The target is protein E6 of human papillomavirus 31, a viral oncoprotein.

Target sequence: MFKNPAERPRKLHELSSALEIPYDELRLNCVYCKGQLTETEVLDFAFTDLTIVYRDDTPHGVCTKCLRFYSKVSEFRWYRYSVYGTTLEKLTNKGICDLLIRCITCQRPLCPEEKQRHLDKKKRFHNIGGRWTGRCIACWRRPRTETQV

The site spans an E6 helix and a neighboring pocket, and the binder is a three-helix miniprotein of 72 residues.

Starting binder: QNENDEELIAEARRIIKKILKLYRKGILKPSKEFQPFFDKAEKNGGKLTDKQLIEFSKKIVEGMEELEELHQ

The two are predicted to dock like this:
Amino acid sequence: MFKNPAERPRKLHELSSALEIPYDELRLNCVYCKGQLTETEVLDFAFTDLTIVYRDDTPHGVCTKCLRFYSKVSEFRWYRYSVYGTTLEKLTNKGICDLLIRCITCQRPLCPEEKQRHLDKKKRFHNIGGRWTGRCIACWRRPRTETQV
Amino acid sequence: QNENDEELIAEARRIIKKILKLYRKGILKPSKEFQPFFDKAEKNGGKLTDKQLIEFSKKIVEGMEELEELHQ
């Protein structure tokens, strides 16, 4: 169905609609580990609003483990600086609600409330390779440990 | 100067050192393709050979290119 590259869906919801397959039946492989995403991972990928990557005419997303791993690698390699939201608005000449800001951990776009929380709590946004990042509610307080005793 | 290999090795040392700290704390798990590097590093006191560091660095570069594509 997607032999012509120009007709390839770019987003997961577009792929789901074009194939007429709901997310719970949609088969998608990770671009990194090549494993099939679980149903939960397909939903997590949808929440990121990241772009589908095509390899051998096959659509790929990213599993949760690989996305967290490479997001951290990207942070270590391409961290530039951190700024408060008022400075961010000055640097970009845009209101914070008009900016794409992703969670540094899971890559989900922040909603306006999550962006405002950074202002209210005096937490900075981070520039990673030219992209702006912060933390979503789910990742706000849990970057340090997920150990079992 | 051996710019290419020396630069790749230095960058790989910085990245794997930071990631190993998080791995040891249980905060971050390596993707499947990197698990052998972490196993060898743990066995050797956190050290890898220059050849292994070059291989690690190349996989990191490839992974970052895929991450950029995901963001387009």

The E6 helix presents Phe69, Tyr70, Val73, Phe76 and Arg77. Its neighboring pocket is lined by Tyr32, Leu50, Val53 and Val62, with Arg55 and Arg131 nearby. All structures here are predictions, and effects on binding are computed from them rather than measured. Each mutant is built on the baseline, the best binder up to that point, and every replaced residue is the binder's.

## Mutant 1

Isoleucine goes in place of Phe38, which only grazes E6 Phe69, and histidine in place of Leu70, which reaches from helix 3 into the pocket. As modeled, the pair appears to impair binding. Ile38 makes no lasting contact, while His70 stays in the pocket and adds hydrogen bonds to E6 Thr51. These may not repay the burial of a polar ring, though either replacement could be responsible.

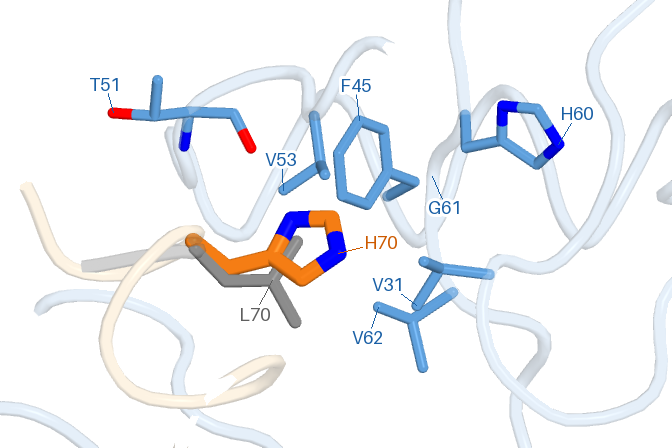
Histidine (orange) in place of Leu70 (gray), with E6 residues including Phe45, Thr51 and Val53 in blue. These views use one predicted model apiece and draw its polar contacts as dashes; only those that persist from model to model count as bonds in the text.

## Mutant 2

This mutant has leucine in place of Lys18, a helix 1 neighbor of E6 Phe76, and glutamate in place of His71, which lies against E6 Leu50, Arg102 and Arg131 and hydrogen-bonds to Gln107. After these replacements, the binder is expected to show a large loss in affinity. Leu18 still meets Phe76, but Glu71 keeps only Arg131, now with a salt bridge. Charge pairing may be a poor substitute for the ring's broader fit.

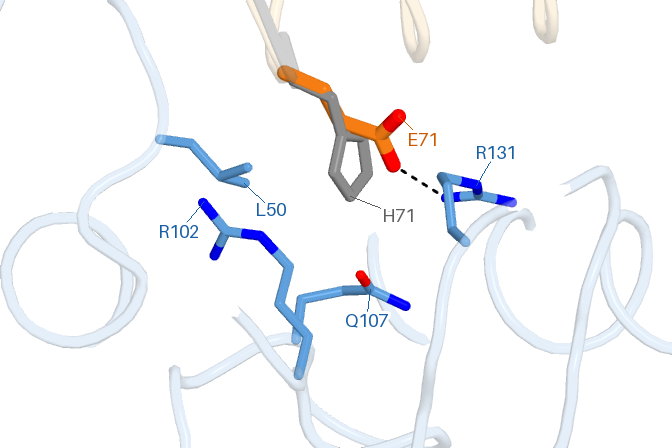
Glutamate in place of His71, with E6 Leu50, Arg102, Gln107 and Arg131.

## Mutant 3

Lysine in place of the pocket residue Leu70 comes with tyrosine in place of His71, the partner of E6 Gln107. The combination sharply reduces predicted affinity. Tyr71 retains the histidine's partners, so suspicion falls on Lys70, which brings a charge among the nonpolar E6 Leu50, Val53 and Val62.

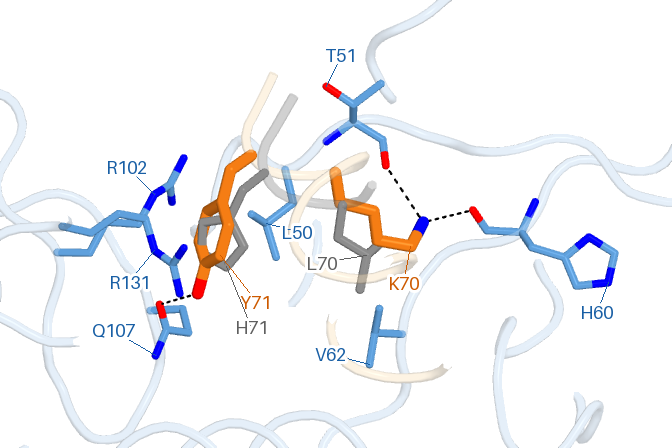
Lysine in place of Leu70 and tyrosine in place of His71, with E6 Leu50, Val62, Gln107 and Arg131.

## Mutant 4

Isoleucine stands in place of Leu22, which rests on E6 Lys72 and Phe76 from helix 1, and serine in place of Leu70 in the pocket. The modeled mutant appears to bind far more weakly. It cannot be placed reliably on E6, so its contacts are unknown. Serine is plausibly too small and polar for the pocket.

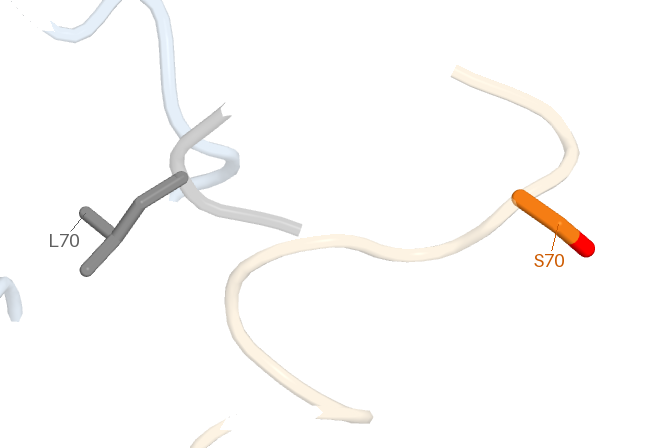
Serine in place of Leu70, with the old binder overlaid on the new pose and no E6 residue near enough to draw.

## Mutant 5

Here alanine is in place of Glu11, which forms a salt bridge with E6 Arg77, and leucine in place of Met64, which sits on helix 3 among E6 Tyr70, Val73, Ser74 and Trp78. With both changes, computed affinity falls far below the baseline. The binder's position is again too uncertain to interpret. The missing charge or the poorer fit of a branched side chain could each contribute.

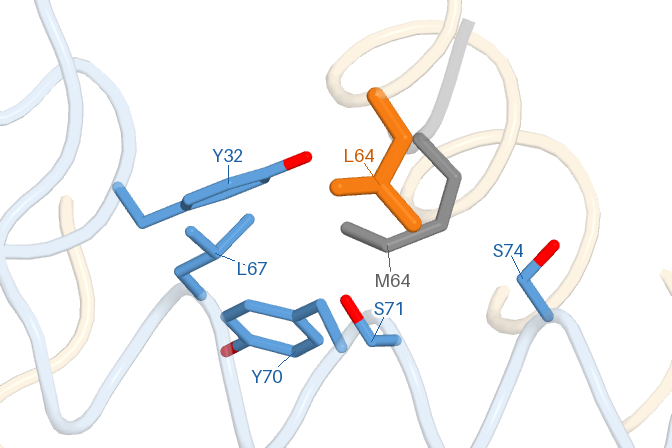
Leucine in place of Met64, with the old binder overlaid on the new pose, beside E6 Tyr32, Tyr70 and Ser74.

## Mutant 6

The replacements are leucine in place of Ile15, which touches E6 Arg77; phenylalanine in place of Leu67, whose backbone hydrogen-bonds to E6 Tyr32; and methionine in place of Leu70 in the pocket. Together they slightly enhance predicted affinity, and all three enter the baseline. Leu15 adds E6 Val73 and Phe76, Phe67 spreads over E6 Tyr70, Ser71, Ser74 and Gln107, and Met70 keeps the pocket contacts. Burying more nonpolar surface is the likely benefit.

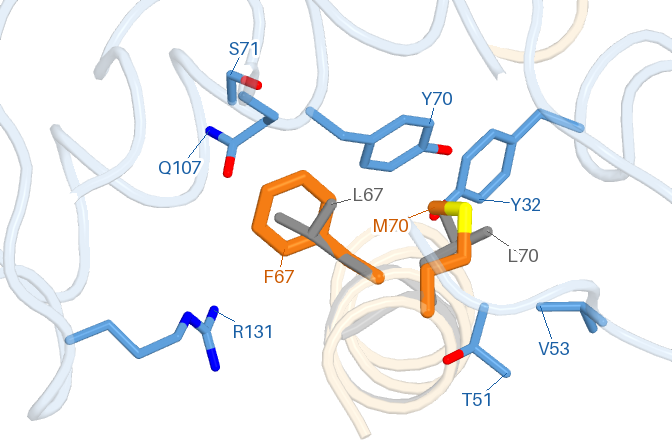
Methionine in place of Leu70 and phenylalanine in place of Leu67, with E6 Tyr32, Val53, Tyr70 and Gln107.

## Mutant 7

Glutamate goes in place of both Leu28, a loop residue against E6 Arg68, Phe69 and Lys72, and Ile60, which covers E6 Phe69 and Val73 from helix 3. Tyrosine goes in place of Gln72, whose backbone bonds to E6 Arg10. In the model, this set appears to weaken binding. Tyr72 keeps that bond and Glu60 pairs with E6 Arg77, but Glu28 gives up the leucine's contacts and lies near E6 Glu146. Lost packing and repulsion probably outweigh the new salt bridge.

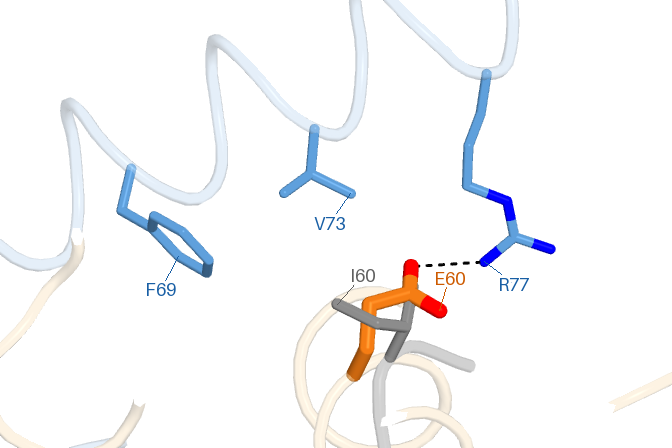
Glutamate in place of Ile60, with E6 Phe69, Val73 and Arg77.

## Mutant 8

This mutant carries phenylalanine in place of Lys18, beside E6 Phe76; methionine in place of Glu33, which hydrogen-bonds from helix 2 to E6 Tyr70; and glutamine in place of Glu66, which touches E6 Val31 and Tyr32 and pairs with Arg55. Afterward, the binder shows a predicted loss in affinity. Phe18 reaches E6 Lys72 as well as Phe76, but Met33 drops the hydrogen bond and Gln66 the salt bridge. Binder Leu22 and Ile19 also leave Phe76, so the cost may be shared.

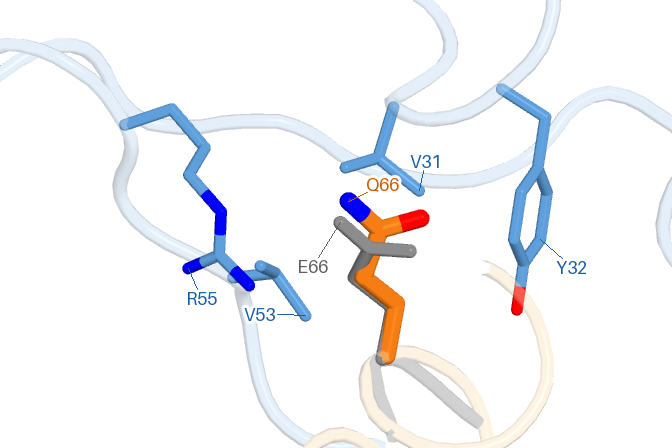
Glutamine in place of Glu66, with E6 Val31, Tyr32, Val53 and Arg55.

## Mutant 9

Tyrosine appears in place of both Leu22, the neighbor of E6 Lys72 and Phe76, and Glu33, the partner of E6 Tyr70, with alanine in place of Glu66, the partner of E6 Arg55. These replacements greatly reduce computed affinity. Tyr22 keeps its neighbors and bonds to E6 Arg142, Tyr33 finds no stable partner, and Ala66 retains only E6 Val31 and Tyr32. As in mutant 8, two polar links vanish together, and neither can be blamed alone.

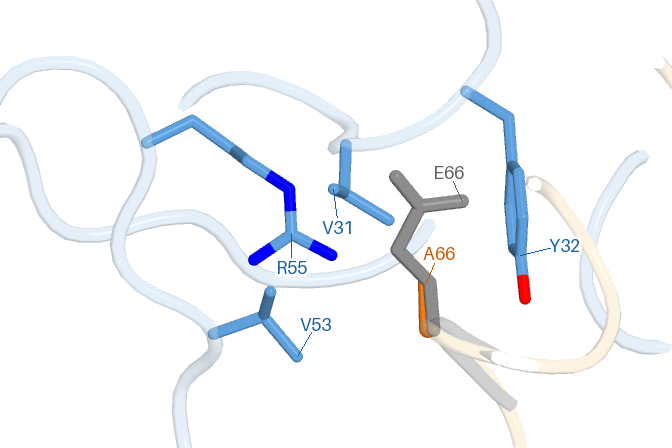
Alanine in place of Glu66, with E6 Val31, Tyr32, Val53 and Arg55.

## Mutant 10

Glutamine is in place of Ile60, which contacts E6 Phe69 and Val73, and tyrosine in place of Gly63, which offers only a backbone hydrogen bond to E6 Tyr32. Modeled together, they appear to leave binding about the same and are not kept. Gln60 holds only Val73, while Tyr63 settles against E6 Tyr32 and Tyr70, so gains and losses may cancel. Binder Glu11 and Glu33 lose their polar links here, suggesting neither link is indispensable.

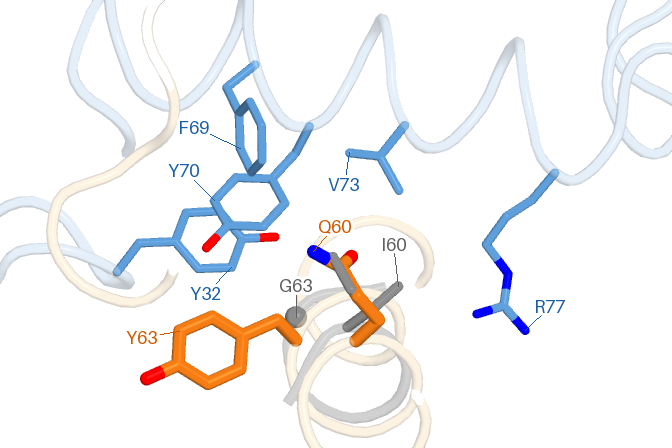
Glutamine in place of Ile60 and tyrosine in place of Gly63, with E6 Tyr32, Phe69, Tyr70 and Val73.

## Mutant 11

Glycine goes in place of Glu69, which touches E6 Val53 and pairs with Arg55, and leucine returns in place of Met70 in the pocket. The resulting binder is expected to roughly match the baseline, which stays unchanged. Gly69 scarcely reaches E6, and Leu70 lies among E6 Phe45, Leu50, Val53 and Val62. The pocket seems to accept either nonpolar side chain, and this salt bridge may add little.

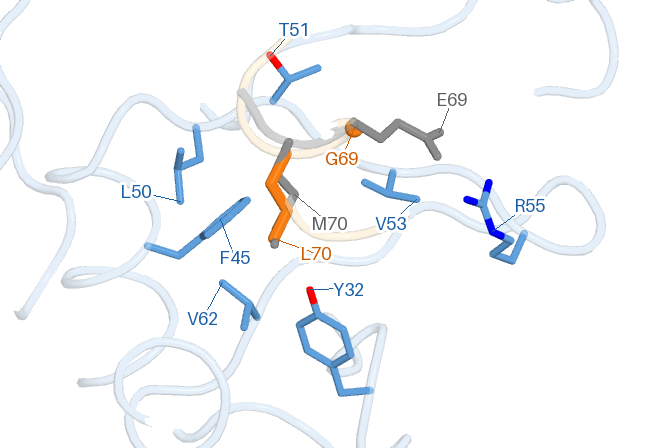
Leucine in place of Met70 and glycine in place of Glu69, with E6 Leu50, Val53, Arg55 and Val62.

## Mutant 12

Tryptophan in place of Ile60 accompanies phenylalanine in place of Met64. Both original residues lie against the E6 helix around Val73. The pair lowers predicted affinity by a wide margin. Trp60 meets E6 Arg77 and Trp78, Phe64 meets only Trp78, and neither reaches Val73. The rings are probably too bulky for the space between the helices.

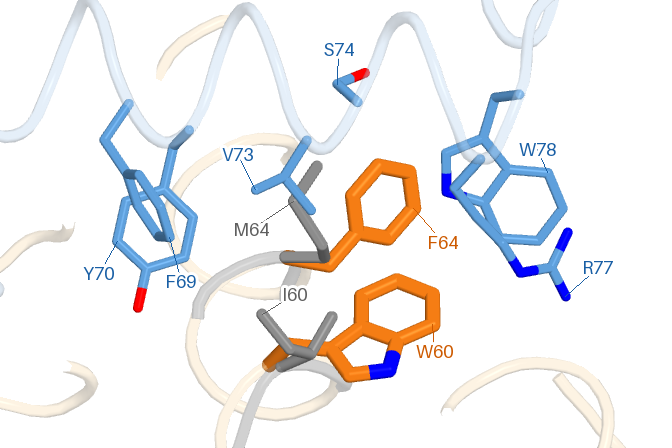
Phenylalanine in place of Met64 and tryptophan in place of Ile60, with E6 Val73, Arg77 and Trp78.

## Mutant 13

Leucine stands in place of Ile19, which faces E6 Phe69 and Phe76 from helix 1, and isoleucine in place of Glu66, which contacts E6 Val31, Tyr32 and Arg55. In the model, this appears to enhance binding, and both replacements join the baseline. Leu19 adds E6 Val73, while Ile66 keeps Val31 and Tyr32 without the salt bridge. Better nonpolar fit at either position could explain the gain, and the missing bridge alone seems unlikely to explain mutants 8 and 9.

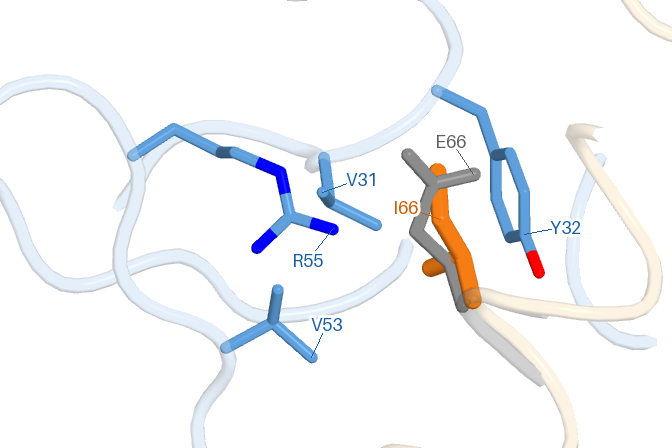
Isoleucine in place of Glu66, with E6 Val31, Tyr32, Val53 and Arg55.

## Mutant 14

Glycine goes in place of Ala12, a helix 1 residue with no persistent E6 contact, and alanine in place of Ser31, a loop residue against E6 Phe69. After these replacements, the binder shows a slight predicted gain in affinity, and both are kept. Gly12 remains off the interface and Ala31 still touches Phe69, so the contacts do not explain the difference.

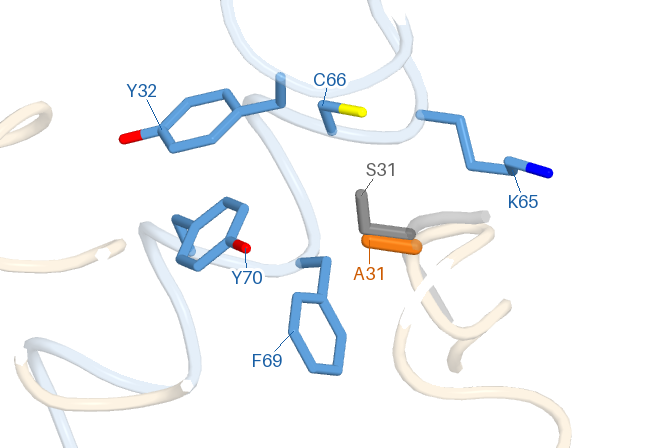
Alanine in place of Ser31, with E6 Lys65, Phe69 and Tyr70.

## What the predictions favor

Mutant 14 is the best design overall and includes the replacements from mutants 6 and 13. It is predicted to bind far better than the start, with a confidently modeled interface.

Final binder: QNENDEELIAEGRRLIKKLLKLYRKGILKPAKEFQPFFDKAEKNGGKLTDKQLIEFSKKIVEGMEIFEEMHQ

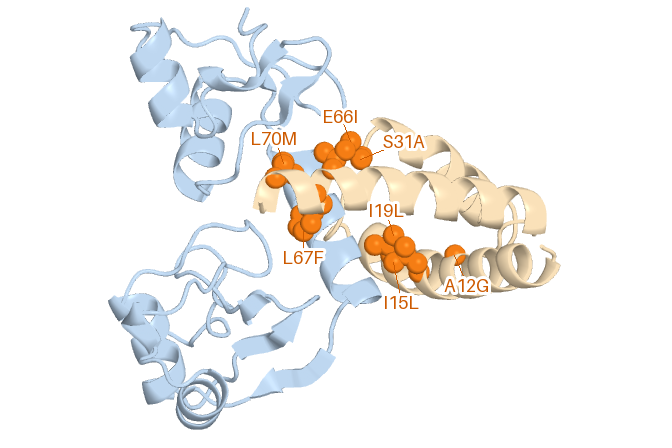
The final complex, with E6 in pale blue, the binder in pale orange and side chains that differ from the start as orange spheres.

The predictions favor a largely nonpolar interface. Around the E6 pocket, that means methionine or leucine at binder position 70, supported by Ile66, Phe67 and His71. Along the E6 helix, it means binder leucines at 15, 19, 22 and 28, together with Phe34, Ile60 and Met64. At the edges, binder Glu33, Glu68 and Glu69 meet E6 Tyr70, Arg131 and Arg55 respectively, although individual polar links can be lost without a net predicted cost.

The predictions disfavor polar or charged side chains at binder position 70, glutamate at 28 or 71, and large rings at 60 and 64 together. Every mutant combines replacements, so each single-position preference remains an inference.